# Changing an antibody Fv against a Streptomyces acyl carrier protein

The target was an acyl carrier protein from an unclassified Streptomyces: MSADTTTRIETEVLGFVKERTGLELGAADDLFATGAVTSLFAMHLVTHVEQTYGVSVTGSLLKLDNFRSASAVAALVTTLRQEP

The starting Fv, numbered sequentially along each chain: VH: DVQLQESGPSLVKPSQTLSLTCSVTGDSITSDEWSWIRKFPGNRLEYMGFVSINGYTSYNPSLKSRISITRDTSKNQYYLDLNSVTTEDTATYYCANNFLGYWGQGTLVTVSA VL: DIVLTQSPATLSVTPGNSVSLSCRASQSIDIFLHWYQQKSHESPRLLIKYASRRVSGIPSRFSGSGSGTDFTLSINSVETEDFGMYFCQQVDEDLVTFGGGTKLEIK

The predicted pose of the binder on its target:
């Protein structure tokens, strides 16, 4: 996945975060660092990512570490699109 | 596989503090949020609160003045303290992880004189 | 607080028959509803996440449907190990809440 595609995913995720929480974060910033974002938000982020990118997050990939930052989400999406 | 096990006293006197431990195996407690949930006689479930991945806490407003949830990452354990208990706090207490939805076996705590 | 109302409170069924359990939310929770099973003397077991996503290892006779305020757990061809309590849980808002449960029992 190109660097342009990764940046577009990160930007879209950061937009979702800002819309829902008001936080303005960088792509590598930990969503959970302030306590304003919890696993309930992560549950919403999972469904948003699946719908937006046409992927299914299952098994061992369904863990909070994969949703801790916009960059983590972009890496997860990249992984899921490369799986057969 | 994540496993959770509650431990602590089964009998607590009114006005005392109810203290429980949840021991977690199969994953680090820094990888999810960890909650306490109780089931009253009559099967009503109440979500009590949780400790977040970074150590912040969130509590059910009805308990906020009495509840404390803490963790010890070196022991892979987290804890419930519920102050000033009454007989209405008699329940089965469960620890659980928030995101994955695994629960412990539960421990019955009776509050009685 | 979001109130979840489960019905019926008790459902009697002969093994082999199919049943549906209802959970209704006091306001829209989109798809952010989970279903749990709890048998006597056991911990709750997560069956369905996000209204319709069966958890790995859960038999295909369990299925979930619905969105918004009305949700259904269906059990096709009930087996004897399915008897017990069933709870819905909303995870849309910060204060997580549960339904009052439906007891599934042998007729």
């Amino acid at each position: 996945m190109s660097a342009d595609t990764t940046t577009r995913i990160e930007t879209e995720v950061l937009g979702f975060v800002k819309e829902r929480t008001g936080l303005e974060l960088g792509a590598a910033d930990d969503l959970f660092a302030t306590g304003a974002v919890t696993s309930l938000f992560a549950m919403h982020l999972v469904t948003h990512v699946e719908q937006t990118y046409g992927v299914s997050v299952t098994g061992s990939l369904l863990k909070l570490d994969n949703f801790r930052s916009a960059s983590a989400v972009a890496a997860l999406v990249t992984t899921l699109r490369q799986e057969p | 596989d994540v496993q959770l096990q509650e431990s602590g006293p089964s009998l607590v006197k009114p006005s005392q503090t109810l203290s429980l431990t949840c021991s977690v195996t199969g994953d680090s407690i820094t990888s999810d949020e960890w909650s306490w949930i109780r089931k009253f006689p009559g099967n009503r479930l109440e979500y009590m609160g949780f400790v977040s991945i970074n150590g912040y806490t969130s509590y059910n407003p009805s308990l906020k003045s009495r509840i404390s949830i803490t963790r010890d990452t070196s022991k892979n354990q987290y804890y419930l303290d519920l102050n000033s208990v009454t007989t209405e706090d008699t329940a089965t207490y469960y620890c659980a992880n928030n995101f994955l939805g695994y629960w412990g076996q539960g421990t019955l705590v009776t509050v009685s004189a | 607080d979001i109130v979840l109302t489960q019905s019926p409170a008790t459902l009697s069924v002969t093994p082999g028959n199919s049943v549906s359990l209802s959970c209704r939310a006091s306001q829209s929770i989109d798809i952010f509803l989970h279903w749990y099973q709890q048998k006597s003397h056991e911990s709750p077991r997560l069956l369905i996440k996000y209204a319709s996503r069966r958890v790995s290892g859960i038999p295909s006779r369990f299925s979930g449907s619905g969105s918004g305020t009305d949700f259904t757990l269906s059990i096709n061809s009930v087996e004897t190990e399915d008897f017990g309590m069933y709870f819905c849980q909303q995870v849309d808002e910060d204060l997580v809440t549960f339904g009052g449960g439906t007891k599934l029992e042998i007729k």

All structures and effects were computed rather than measured, by comparing predicted interfaces.

## Heavy N54W/L100I

Heavy N54W/L100I was expected to reduce affinity relative to the starting design. In CDR-H2, N54 had hydrogen-bonded to target R68 and the target F32 backbone. Tryptophan gave up those bonds, perhaps a poor trade for bonding to target D30 and packing more widely. Heavy I100, like the leucine, only grazed target L62.

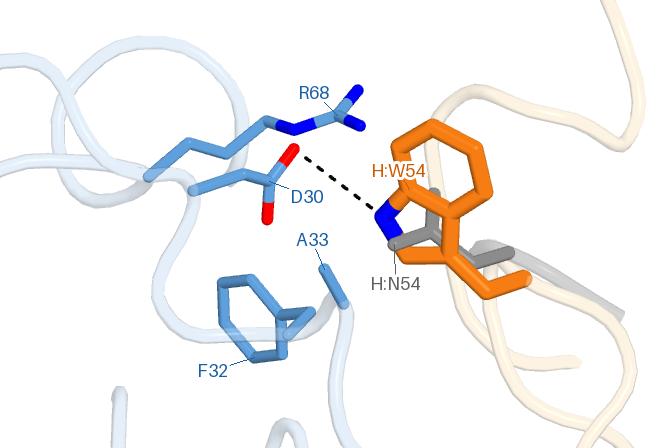
Heavy N54W near target D30, F32, A33 and R68, with the old side chain gray, the new one orange and target residues blue. Dashes in these pictures mark polar contacts in a single prediction; the description keeps to bonds found in a majority of the models.

## Heavy S31T/F50N/I53F

With heavy S31T/F50N/I53F, the expected reduction in affinity was large. The complex could not be modelled reliably. F50 had packed on target T38, and I53 on target F32, L64 and R68, so lost packing or crowding may have contributed.

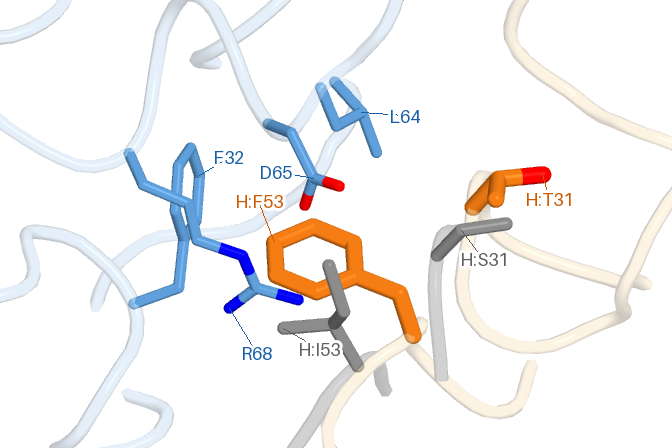
Heavy I53F and S31T beside target F32, L64, D65 and R68.

## Heavy N54E/N98T and light F32S

Heavy N54E/N98T with light F32S was expected to reduce affinity sharply. No trustworthy binding arrangement emerged. The changes altered hydrogen-bond partners of target R68 and S39 and removed a ring lying against target H44 and T47, so no single cause could be assigned.

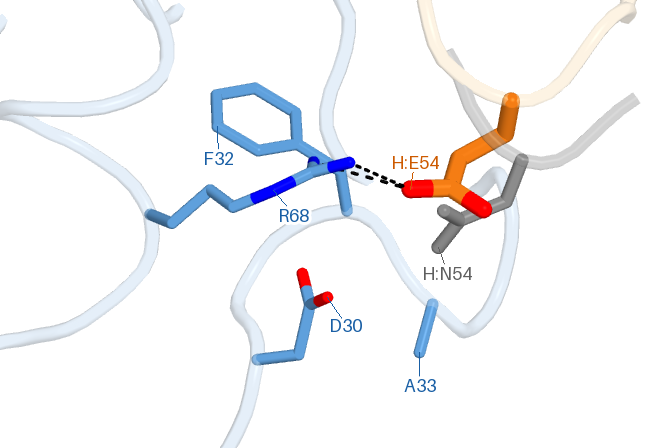
Heavy N54E with target D30, F32, A33 and R68.

## Heavy L100S and light R53Q/E93G

Combining heavy L100S with light R53Q/E93G was expected to leave affinity about the same. Serine added a hydrogen bond to the target L62 backbone, while glutamine turned a salt bridge with target E50 into a hydrogen bond. Gains and losses may have cancelled, and the starting design remained the running best.

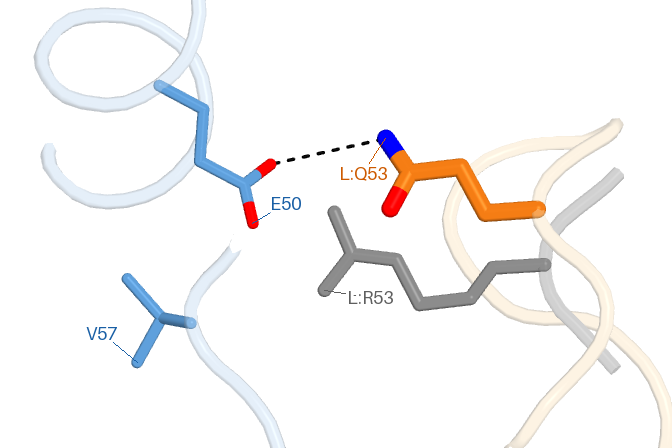
Light R53Q near target E50 and V57.

## Heavy I53W and light Y50F

For heavy I53W with light Y50F, a steep reduction in affinity was expected. The Fv's placement became uncertain. Tryptophan may have been too bulky beside target F32, L64 and R68, and phenylalanine lacked the hydroxyl needed for Y50's bond to the target M43 backbone.

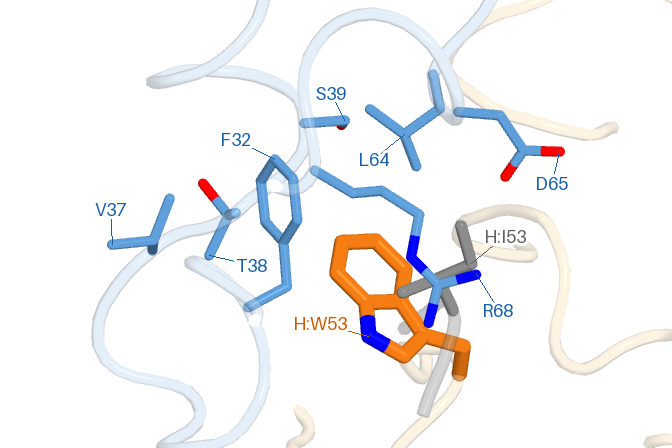
Heavy I53W among target F32, V37, T38, S39, L64, D65 and R68.

## Heavy D32G/E33D and light F32W

Heavy D32G/E33D with light F32W was expected to have little effect on affinity and was not kept. The shorter aspartate preserved hydrogen bonding to the side chain and backbone of target S39, and tryptophan still covered target H44 and T47. Both apparently supplied enough of the original chemistry.

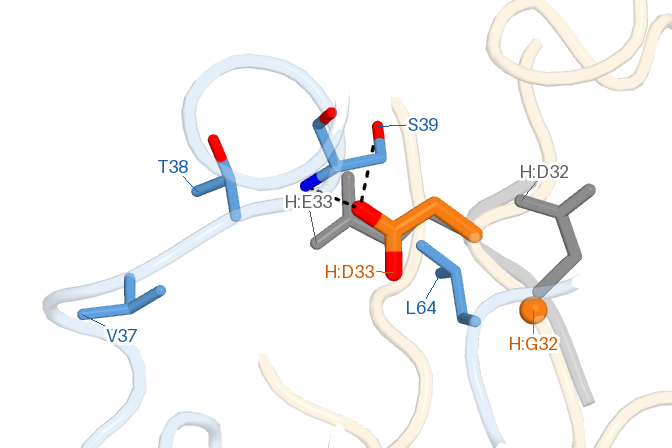
Heavy E33D and D32G with target V37, T38, S39 and L64.

## Heavy N98L

Heavy N98L was expected to enhance affinity, and this variant became the running best. The CDR-H3 asparagine had hydrogen-bonded to target S39, whereas leucine merely brushed target M43. However, heavy F99 now reached target F67, and heavy L100 packed on target L62. Leucine probably helped indirectly, by settling its loop against this hydrophobic surface.

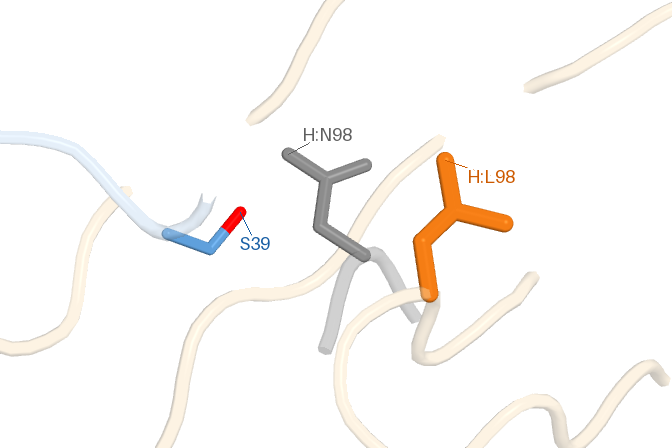
Heavy N98L beside target S39.

## Heavy S31Y

On its own, heavy S31Y was expected to reduce affinity. The CDR-H1 serine had scarcely met target L64 and D65. Tyrosine packed on target R68, but heavy I53 lost target L64, and heavy N54 lost target D30 and its packing on target F32. In this setting, the ring seemed to unsettle CDR-H2.

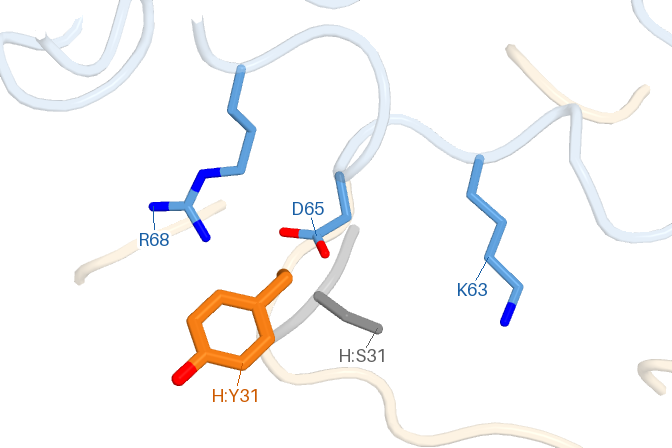
Heavy S31Y near target K63, D65 and R68.

## Heavy S31Y/L100S and light D94Q

Heavy S31Y/L100S together with light D94Q was expected to enhance affinity, and all three changes were carried forward. This time Y31 packed on target D65 and bonded to it backbone to backbone. S100 exchanged packing on target L62 for a backbone hydrogen bond, and heavy D32 gained a bond to the target L64 backbone. Light Q94 stayed peripheral. Tyrosine's effect evidently depended on the accompanying changes, whose contributions could not be separated.

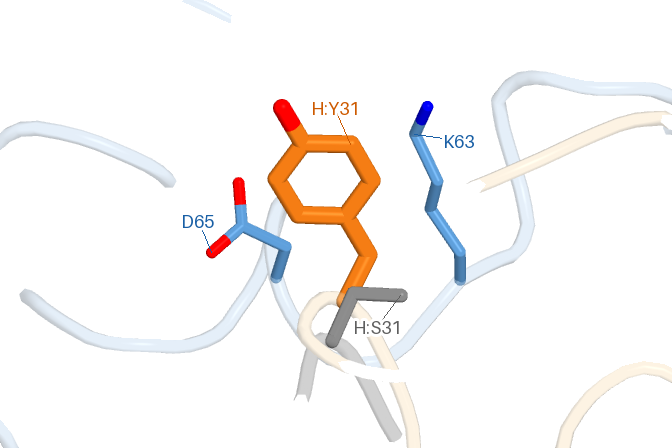
Heavy S31Y with target K63 and D65.

## Heavy I53V and light V96L

Enhanced affinity was expected from heavy I53V with light V96L, which became the running best. The smaller valine kept target F32 and gained A33, but released L64, D65 and R68. Heavy Y31 lost its backbone bond, yet now hydrogen-bonded to target D30 and packed on target D30 and F32. Valine may have made room for the ring, although light V96L, at the fringe of target L40, was not tested separately.

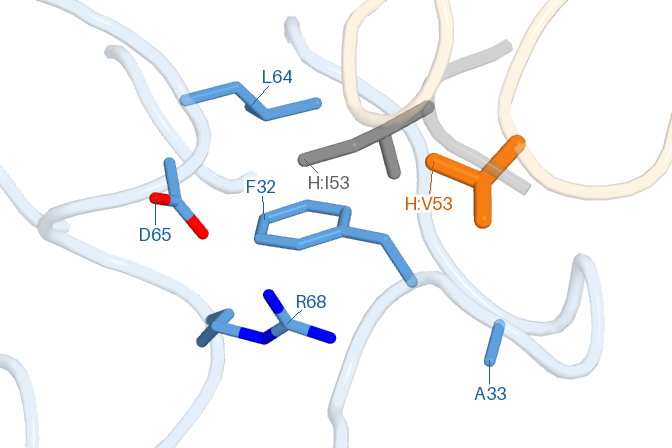
Heavy I53V among target F32, A33, L64, D65 and R68.

## Heavy F99Y and light F32S/D92L

Heavy F99Y with light F32S/D92L was expected to reduce affinity greatly. The prediction settled on no dependable complex. F99 had occupied a largely nonpolar site including target M43, V46, L62 and F67, where a hydroxyl might be hard to bury. Losing the light F32 ring from target H44 and T47 was another possible cause.

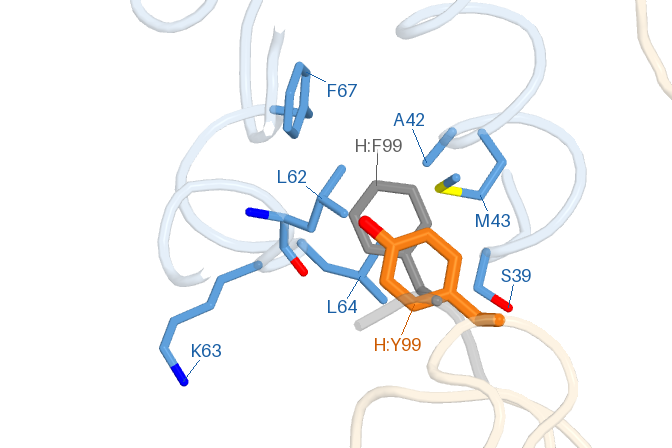
Heavy F99Y with target S39, A42, M43, L62, K63, L64 and F67.

## Heavy Y31K

The single change heavy Y31K carried a large expected reduction in affinity. Tyrosine had bonded to target D30 and packed across target D30, F32, L64, D65 and R68. Lysine retained only D65 and formed no salt bridge despite the nearby acids. A flexible, charged chain apparently could not replace the broad ring and its hydroxyl.

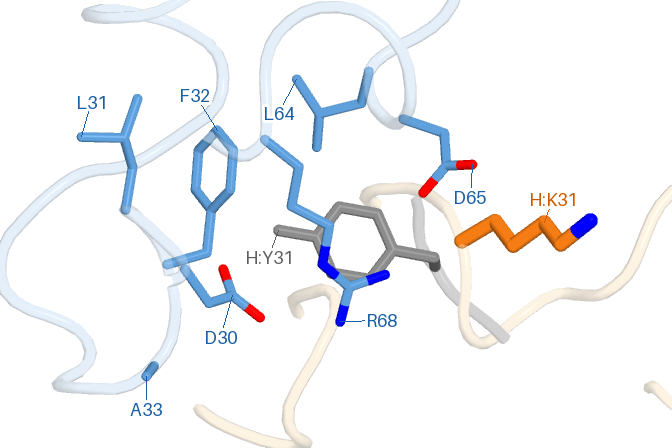
Heavy Y31K among target D30, L31, F32, A33, L64, D65 and R68.

## Light R53I

Light R53I left expected affinity essentially unchanged, and arginine was retained. Isoleucine lost both the salt bridge to target E50 and a hydrogen bond to target S56. These CDR-L2 contacts probably added little, as often happens when water competes for polar groups.

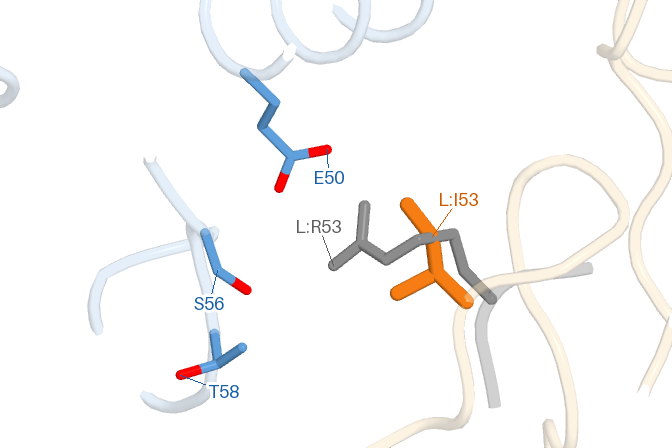
Light R53I near target E50, S56 and T58.

## Heavy V53M/Y56I/F99L

Heavy V53M/Y56I/F99L was expected to reduce affinity. Leucine kept much of F99's site but no longer packed on target S39, V46 or F67. M53 and I56 both lost target A33, and I56 could not repeat tyrosine's bond to the target T34 backbone. The thinner packing probably outweighed contacts gained elsewhere.

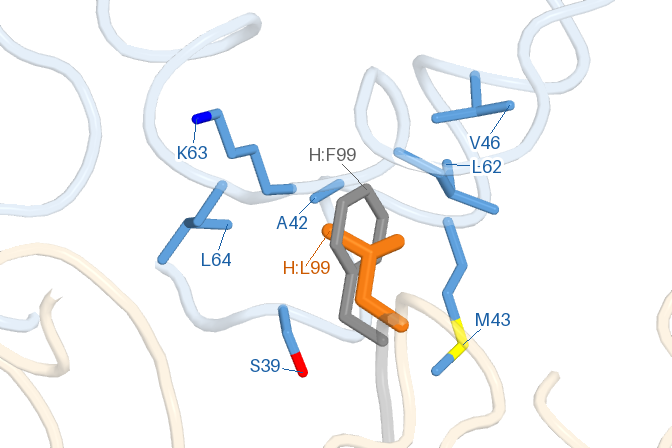
Heavy F99L with target S39, A42, M43, V46, L62, K63 and L64.

## Heavy E33K

For heavy E33K, affinity was expected to be greatly reduced. No binding mode could be assigned with confidence. Glutamate had hydrogen-bonded to the side chain and backbone of target S39, as aspartate had in an earlier variant. Lysine's charged amine cannot accept hydrogen bonds, which suggested that this site needed an acceptor, probably an acidic one.

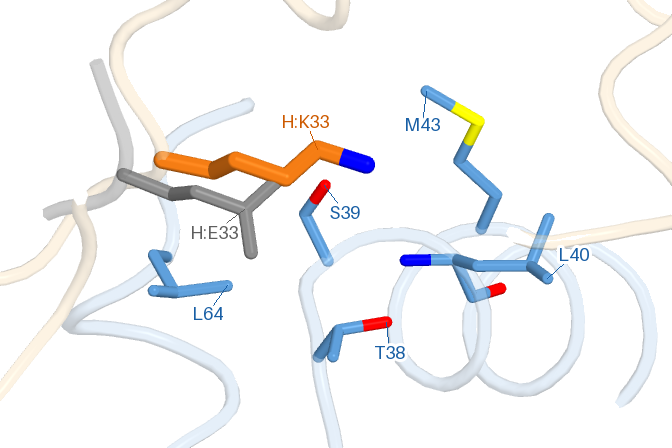
Heavy E33K, laid onto the earlier design's pose, with target T38, S39, L40, M43 and L64.

## What the predictions favored

The best design carried heavy S31Y/I53V/N98L/L100S and light D94Q/V96L. It had a confidently modelled interface and was expected to enhance affinity greatly over the start.

Its sequence: VH: DVQLQESGPSLVKPSQTLSLTCSVTGDSITYDEWSWIRKFPGNRLEYMGFVSVNGYTSYNPSLKSRISITRDTSKNQYYLDLNSVTTEDTATYYCANLFSGYWGQGTLVTVSA VL: DIVLTQSPATLSVTPGNSVSLSCRASQSIDIFLHWYQQKSHESPRLLIKYASRRVSGIPSRFSGSGSGTDFTLSINSVETEDFGMYFCQQVDEQLLTFGGGTKLEIK

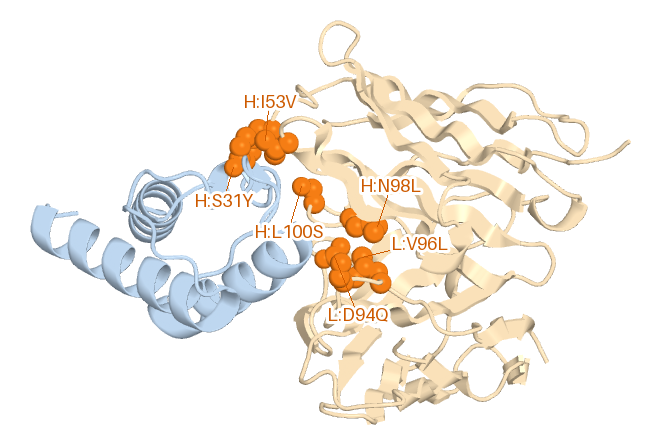
The whole final complex, with the target pale blue, the binder pale orange and the changed side chains as orange spheres.

The predictions favored an acid at heavy 33 for target S39, and phenylalanine at heavy 99, supported by leucine at heavy 98, for the hydrophobic site around target M43, V46, L62 and F67. Tyrosine at heavy 31 suited target D30 and F32 once accompanied by heavy S100, which bonded to the target L62 backbone, and the compact heavy V53. Aromatic rings at heavy 50 and 56 and light 32 and 50 covered target T38, A33 to G35, H44 and T47. The salt bridge from light 53 appeared dispensable.

The clearest changes to avoid were lysines at heavy 31 or 33. Large aromatics at heavy 53 or 54, replacements of heavy F99 and serine at light 32 also looked unfavorable, although each was tested only alongside other changes.